The target was a bacterial PD-(D/E)XK endonuclease-like domain-containing protein.

Target sequence: MNKYQQRKEKSRYNPNSKQPFKLSRSKIDLFLECPRCFYLDRRLGLGRPSMPGFALNSAVDQLLKNEFDLLRQNGEKHELMNQYGIDAIPFNHPDLPEWRDDHYRFKGASTLHRPTNLEICGIIDDVWVNKKGELLIVDYKSTSTSQEISLDDEYKQGYKKQLEIYQWIFRQKGFKVNKTGYFVFANAGRNRPKFDGRLEFELMILSHEGDDSWVEPTIIKIKKCLESEDIPAPSPDCEFCKYRQLIKQKEK

Starting minibinder sequence: NEELYQMLAHYQEYLAQVQGMLAEAESNGGATKEEIDELEAMVFMAQIQIRKIQRWIRKKEAKQ

Computed backbone of the complex, before any changes:
Amino acid sequence: MNKYQQRKEKSRYNPNSKQPFKLSRSKIDLFLECPRCFYLDRRLGLGRPSMPGFALNSAVDQLLKNEFDLLRQNGEKHELMNQYGIDAIPFNHPDLPEWRDDHYRFKGASTLHRPTNLEICGIIDDVWVNKKGELLIVDYKSTSTSQEISLDDEYKQGYKKQLEIYQWIFRQKGFKVNKTGYFVFANAGRNRPKFDGRLEFELMILSHEGDDSWVEPTIIKIKKCLESEDIPAPSPDCEFCKYRQLIKQKEK
Amino acid sequence: NEELYQMLAHYQEYLAQVQGMLAEAESNGGATKEEIDELEAMVFMAQIQIRKIQRWIRKKEAKQ
Repeated sequence: MNKYQQRKEKSRYNPNSKQPFKLSRSKIDLFLECPRCFYLDRRLGLGRPSMPGFALNSAVDQLLKNEFDLLRQNGEKHELMNQYGIDAIPFNHPDLPEWRDDHYRFKGASTLHRPTNLEICGIIDDVWVNKKGELLIVDYKSTSTSQEISLDDEYKQGYKKQLEIYQWIFRQKGFKVNKTGYFVFANAGRNRPKFDGRLEFELMILSHEGDDSWVEPTIIKIKKCLESEDIPAPSPDCEFCKYRQLIKQKEK
Repeated sequence: NEELYQMLAHYQEYLAQVQGMLAEAESNGGATKEEIDELEAMVFMAQIQIRKIQRWIRKKEAKQ
């Protein structure tokens, strides 16, 4: 058993354990996409292969963190907040480095959901605070388009759910959290006459009025799924489960 | 649609990379069954993602 398979075995849900089980935001997303894929991943250790991220997005995210951290140190607004009429400052809290996973310890922001004994966690990008002391959850996004950027695109609907899970986590941690969260889009320009080893980005802010009311019922459904000895039905649209079935038929 | 086409190109490049890795592993004779199975699953997952993005492109262009 290689080291990858050993880590998957260690991360499996054990229905006989009384220890809290850590459930990341990305695994909540997997459950929403397909309960069978979730069960195979978390209960049986048979997850989907990893897909690559976009390397430049990680660099942009780090630079945005650095930029807002300078303002955080001084209690100052970003000029972009003034431009969009946002009355908030970057939130200064001793746990922010942990919530952002600045040191790659894979902790993030977390809360224990006692009814299920699941520890719900996720790594955030940033948090702002308004004059009422309410937190505003912030997520950084990178793109490169000449078209108008909209949160209404079908392929962006997952961003809204991710933000709502973070709103829920911070409310469970005892913070006042405004329903408004923000996406800071860094849009790379393609119109420069030459590369010069640089990309220039235009920053913009889109807002989302989140509703976290679905999060706790979903966590309860996830617990029931993890406790079951039966493999759940797949989502009707799950291409991965359809492929698994075709492979099983051919290997018989 | 620029964003969707960029996503598509990204995963098409990844698919080509993983298919090359699989072909090398199959010809090497030193790859384990587990290593080959993992590469085949990565190829499949990339193909699923590509089809998903292609559906999004078709839906968005049909609304124009």

All structures and changes in binding were predicted by computation, and none was measured in the laboratory.

The first step, Y14R in helix 1 of the binder, lowered predicted affinity relative to the starting design. The tyrosine had rested against M51 and P52 in a target loop, whereas the arginine variant could not be placed reliably on the target. An aromatic ring probably suited these nonpolar side chains better than a flexible, charged group did.

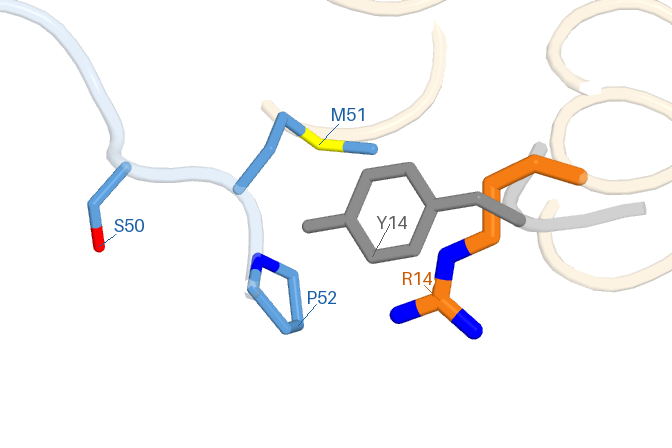
The binder's Y14R replacement, with the old side chain in gray, the new one in orange and target residues S50, M51 and P52 in blue. Only one of the repeated predictions is pictured each time, with dashes for its possible hydrogen bonds; a bond that most other predictions lack is treated as absent in the text.

With Y14K at the same position, predicted binding was much weaker than that of the starting design. Again, no dependable bound arrangement emerged. Both replacements exchanged a ring for a positive charge beside target M51 and P52, suggesting a preference for nonpolar packing, although the contacts did not explain why lysine fared worse. Y14 was retained.

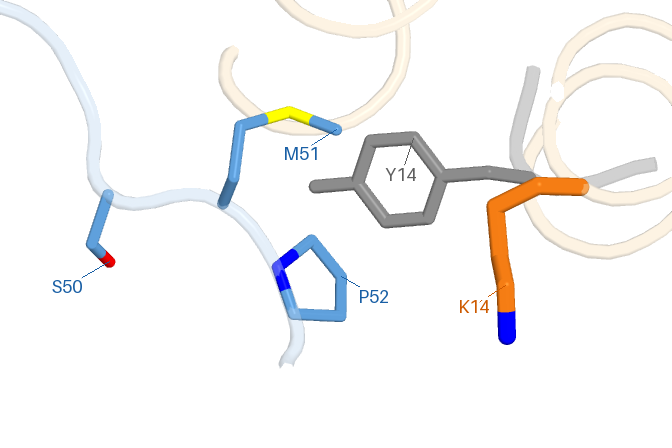
Y14K in the binder, shown with target residues S50, M51 and P52.

The replacement E40K, in helix 2, was predicted to strengthen binding. The glutamate had made no consistent contact with the target, and the lysine only grazed target Y243. So marginal a contact hardly accounted for the gain, which may instead have reflected a longer-range effect of reversing the charge. E40K was carried forward in the best design so far.

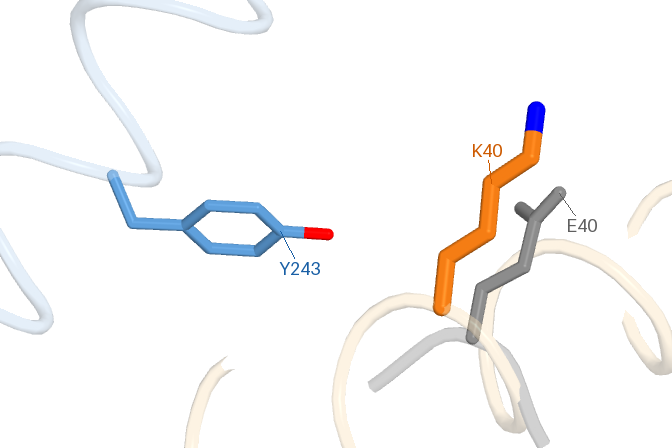
E40K in the binder, shown with target residue Y243.

Introducing E2R into helix 1 of that design gave lower predicted affinity. The glutamate had lain against target T145 and S146 and hydrogen-bonded to both, while its backbone bonded to target Q147. Arginine lost these interactions and brought its positive charge near target R190. Binder Y11 gained contact with target F54, but binder E3 and M7 lost their packing against target T145 and Y155, respectively, and binder Q6 lost its hydrogen bond to the target S144 backbone. Charge repulsion and a disrupted polar network probably both contributed, and E2 was kept.

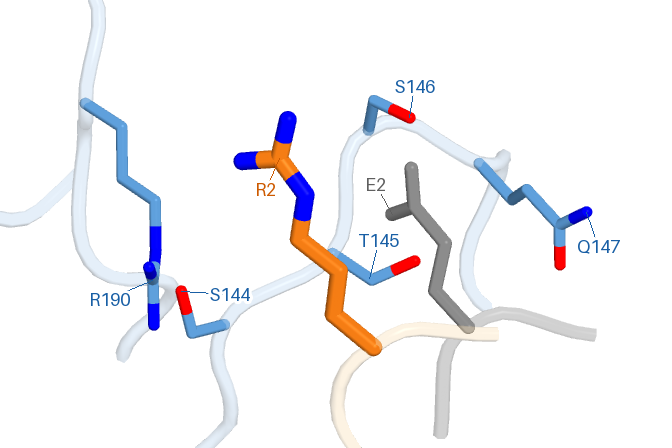
E2R in the binder, with target residues S144, T145, S146, Q147 and R190.

Predicted binding was also weaker after Y11V in helix 1, and the replacement was discarded. Valine still touched target M51, as tyrosine had, but binder M45 no longer packed against target R48. The smaller, branched side chain may have filled the space less completely and altered how the neighboring helix sat on this loop.

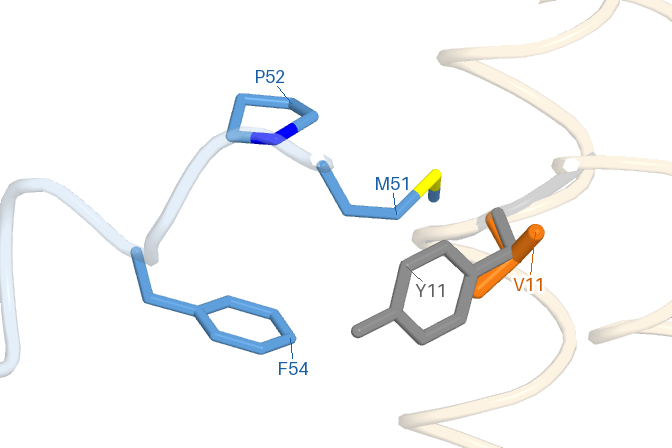
Y11V in the binder, alongside M51, P52 and F54 of the target.

At the binder's amino terminus, N1Y was predicted to weaken binding greatly. The asparagine, just ahead of helix 1, had made only glancing contact with target Q147, and the tyrosine variant had no trustworthy placement. A bulky ring may have been hard to accommodate there, but the original contact did not explain so large a loss. N1 remained.

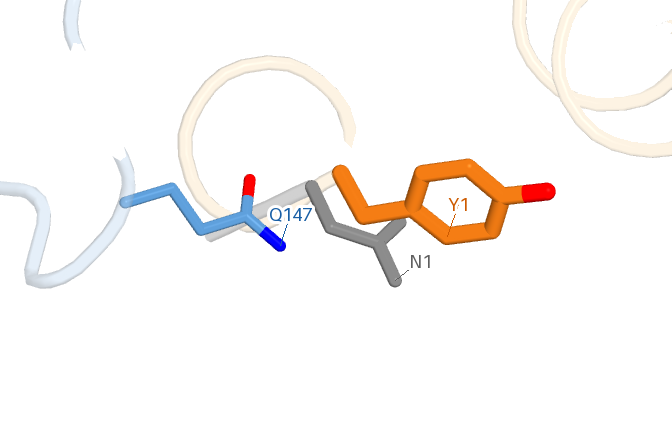
N1Y in the binder, shown with target residue Q147.

The next step, W56V in helix 2, gave much lower predicted affinity than the best design so far. Tryptophan had lain against E154 and Y155 in a target helix, and with valine the binder's position became uncertain. Valine presumably lacked the reach and broad surface with which the indole ring had covered these residues, so W56 was preserved.

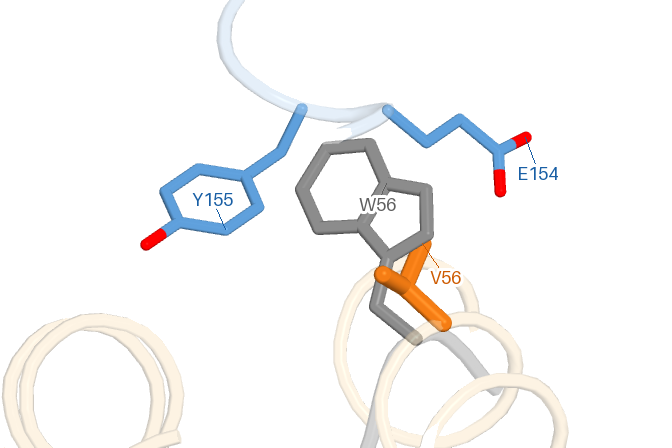
W56V in the binder, with E154 and Y155 of the target.

Q6L, in helix 1, left predicted affinity essentially unchanged. Glutamine had hydrogen-bonded to the backbone of target S144 and leaned against target R190. The leucine side chain could not form that bond but packed against both residues, so added nonpolar contact may have offset the lost polar one. The replacement was not adopted.

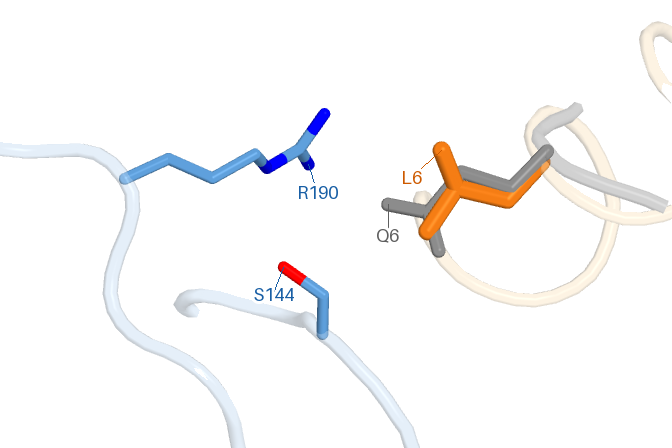
Q6L in the binder, shown with target residues S144 and R190.

Predicted binding became weaker with L4P, near the start of helix 1. Proline kept the leucine's contact with target Y155, but the surrounding interactions shifted. Binder E3 gained a hydrogen bond to target Y159, binder M7 met target F54, and binder Y11 bonded to the target P52 backbone. Meanwhile, binder E2 lost hydrogen bonds to target T145 and S146, along with its packing against S146. Proline, which restricts the backbone and lacks an amide hydrogen, may have reshaped the first turn and displaced E2. Leucine was retained.

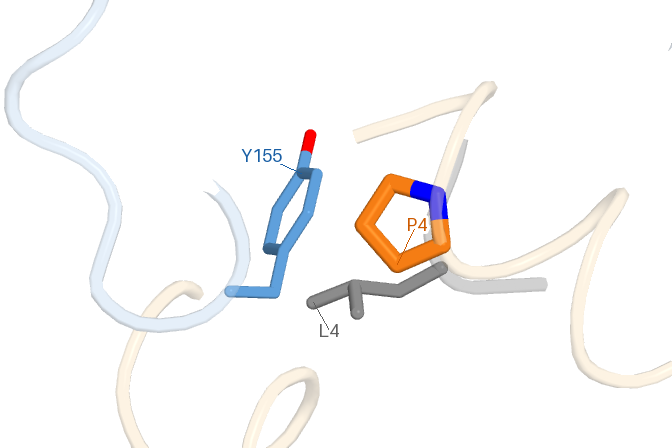
L4P in the binder, shown with target residue Y155.

E38Y, in helix 2, raised predicted affinity. Whereas glutamate had only brushed target Y4 and P49, tyrosine settled against both and formed a hydrogen bond to the backbone of target S50. Its ring and hydroxyl group plausibly suited a site that offered nonpolar side chains beside exposed backbone. E38Y joined E40K in the best design so far.

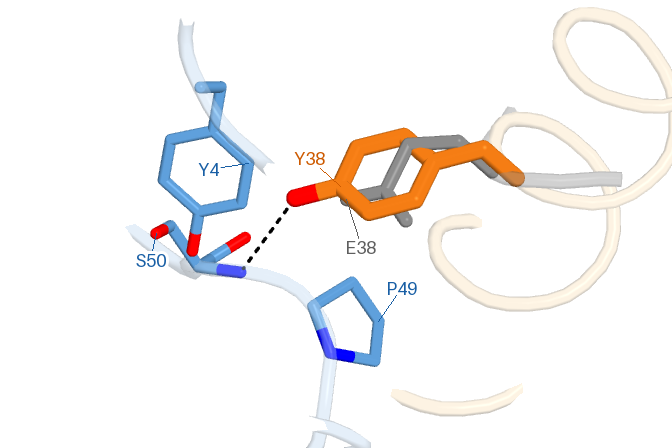
E38Y in the binder, with target residues Y4, P49 and S50.

On this background, K59R in helix 2 was predicted to strengthen binding further. Lysine had formed a salt bridge with target E154, and arginine preserved it while also packing against that residue. The broad, flat guanidinium group probably supplied more contact without sacrificing the charge pairing. This replacement was also carried forward.

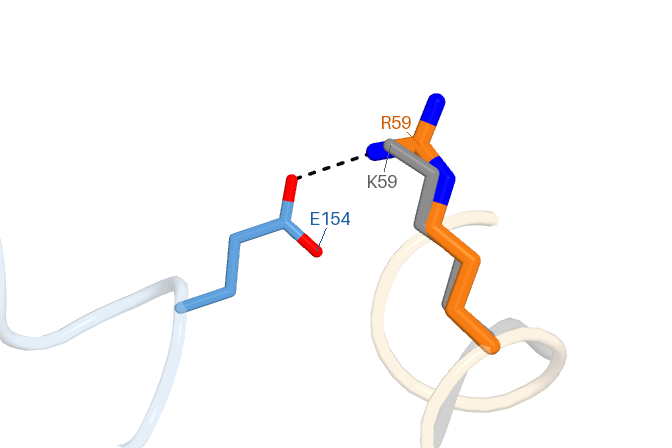
K59R in the binder, shown with target residue E154.

With F44A in helix 2, predicted affinity was higher again. Phenylalanine had contacted the target's helical residues F240 and Y243, while alanine touched only Y243. The loss of a contact did not itself explain the improvement, although the large ring may have crowded this aromatic surface and hindered the seating of the helix. A44 became part of the best design so far.

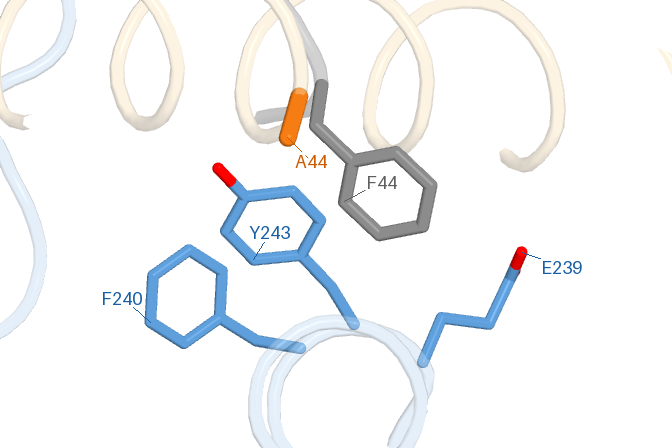
F44A in the binder, alongside E239, F240 and Y243 of the target.

M42W, also in helix 2, made predicted binding much weaker. Tryptophan maintained the methionine's contact with target P49 and added a hydrogen bond to the target S50 backbone, but binder Q49 lost contact with target M51. The rigid indole may have disturbed the fit along this loop, at a cost that the new bond could not repay. Methionine was kept.

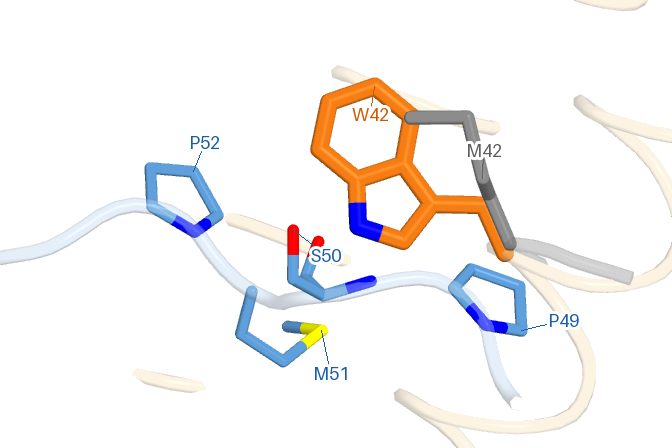
M42W in the binder, with target residues P49, S50, M51 and P52.

After H10F in helix 1, predicted binding stayed about the same. Histidine had rested on target F54, and phenylalanine extended that contact to target P52 and G53. Either ring appeared adequate for this site, and since the wider contact brought no clear advantage, H10 remained.

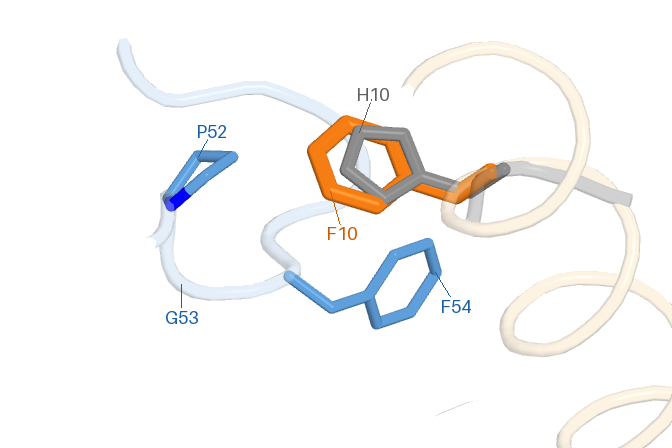
H10F in the binder, shown with target residues P52, G53 and F54.

The replacement I48L, in helix 2, lowered predicted affinity sharply and was not kept. Both isomers packed against target E239 and F240, so the contacts left the result unexplained. One possibility was that the fit depended on isoleucine's branching close to the backbone, a shape that leucine could not reproduce.

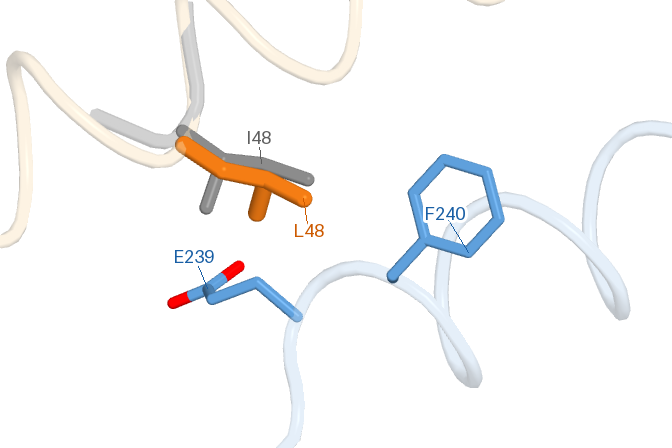
I48L in the binder, with E239 and F240 of the target.

The best design overall combined E38Y, E40K, F44A and K59R. Its predicted binding was much stronger than that of the starting design, and its interface was modelled with confidence.

Final minibinder sequence: NEELYQMLAHYQEYLAQVQGMLAEAESNGGATKEEIDYLKAMVAMAQIQIRKIQRWIRRKEAKQ

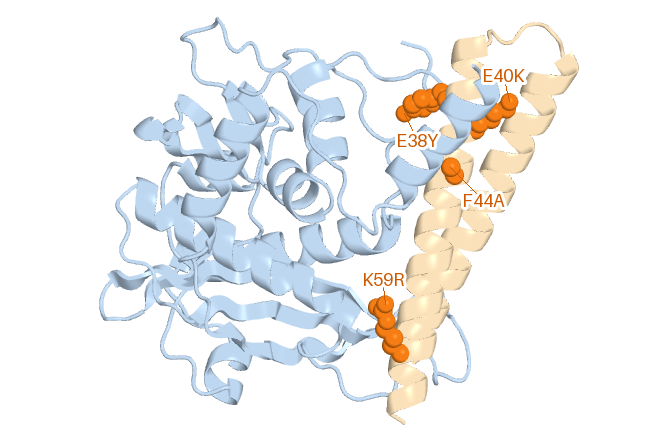
The whole final complex, with the target in pale blue, the binder in pale orange and the side chains that differ from the start as orange spheres.

Taken together, the predictions favored a binder with polar anchors at its amino terminus and well-fitted packing along both helices. Binder position 2 was better served by a hydrogen-bonding glutamate at target T145 and S146 than by arginine, while binder E3, which was never varied, paired with target K156. Against target P49, M51 and P52, the predictions favored tyrosines at binder positions 11, 14 and 38. In the final complex, Y38 lay against target Q5, Q6 and P49 without its earlier hydrogen bond, suggesting that ring packing was its more durable contribution. Target E154 and Y155 were best matched by a large aromatic residue at binder position 56 and arginine at 59. The target surface formed by E239, F240 and Y243 favored isoleucine at binder position 48 and a small side chain at 44, with lysine preferred to glutamate nearby at 40.

Binder positions 6 and 10 tolerated the nonpolar alternatives tried. The predictions disfavored positive charge at positions 2 and 14, proline at 4, valine in place of the rings at 11 and 56, bulky aromatics at 1 and 42, and even the closely related leucine at 48.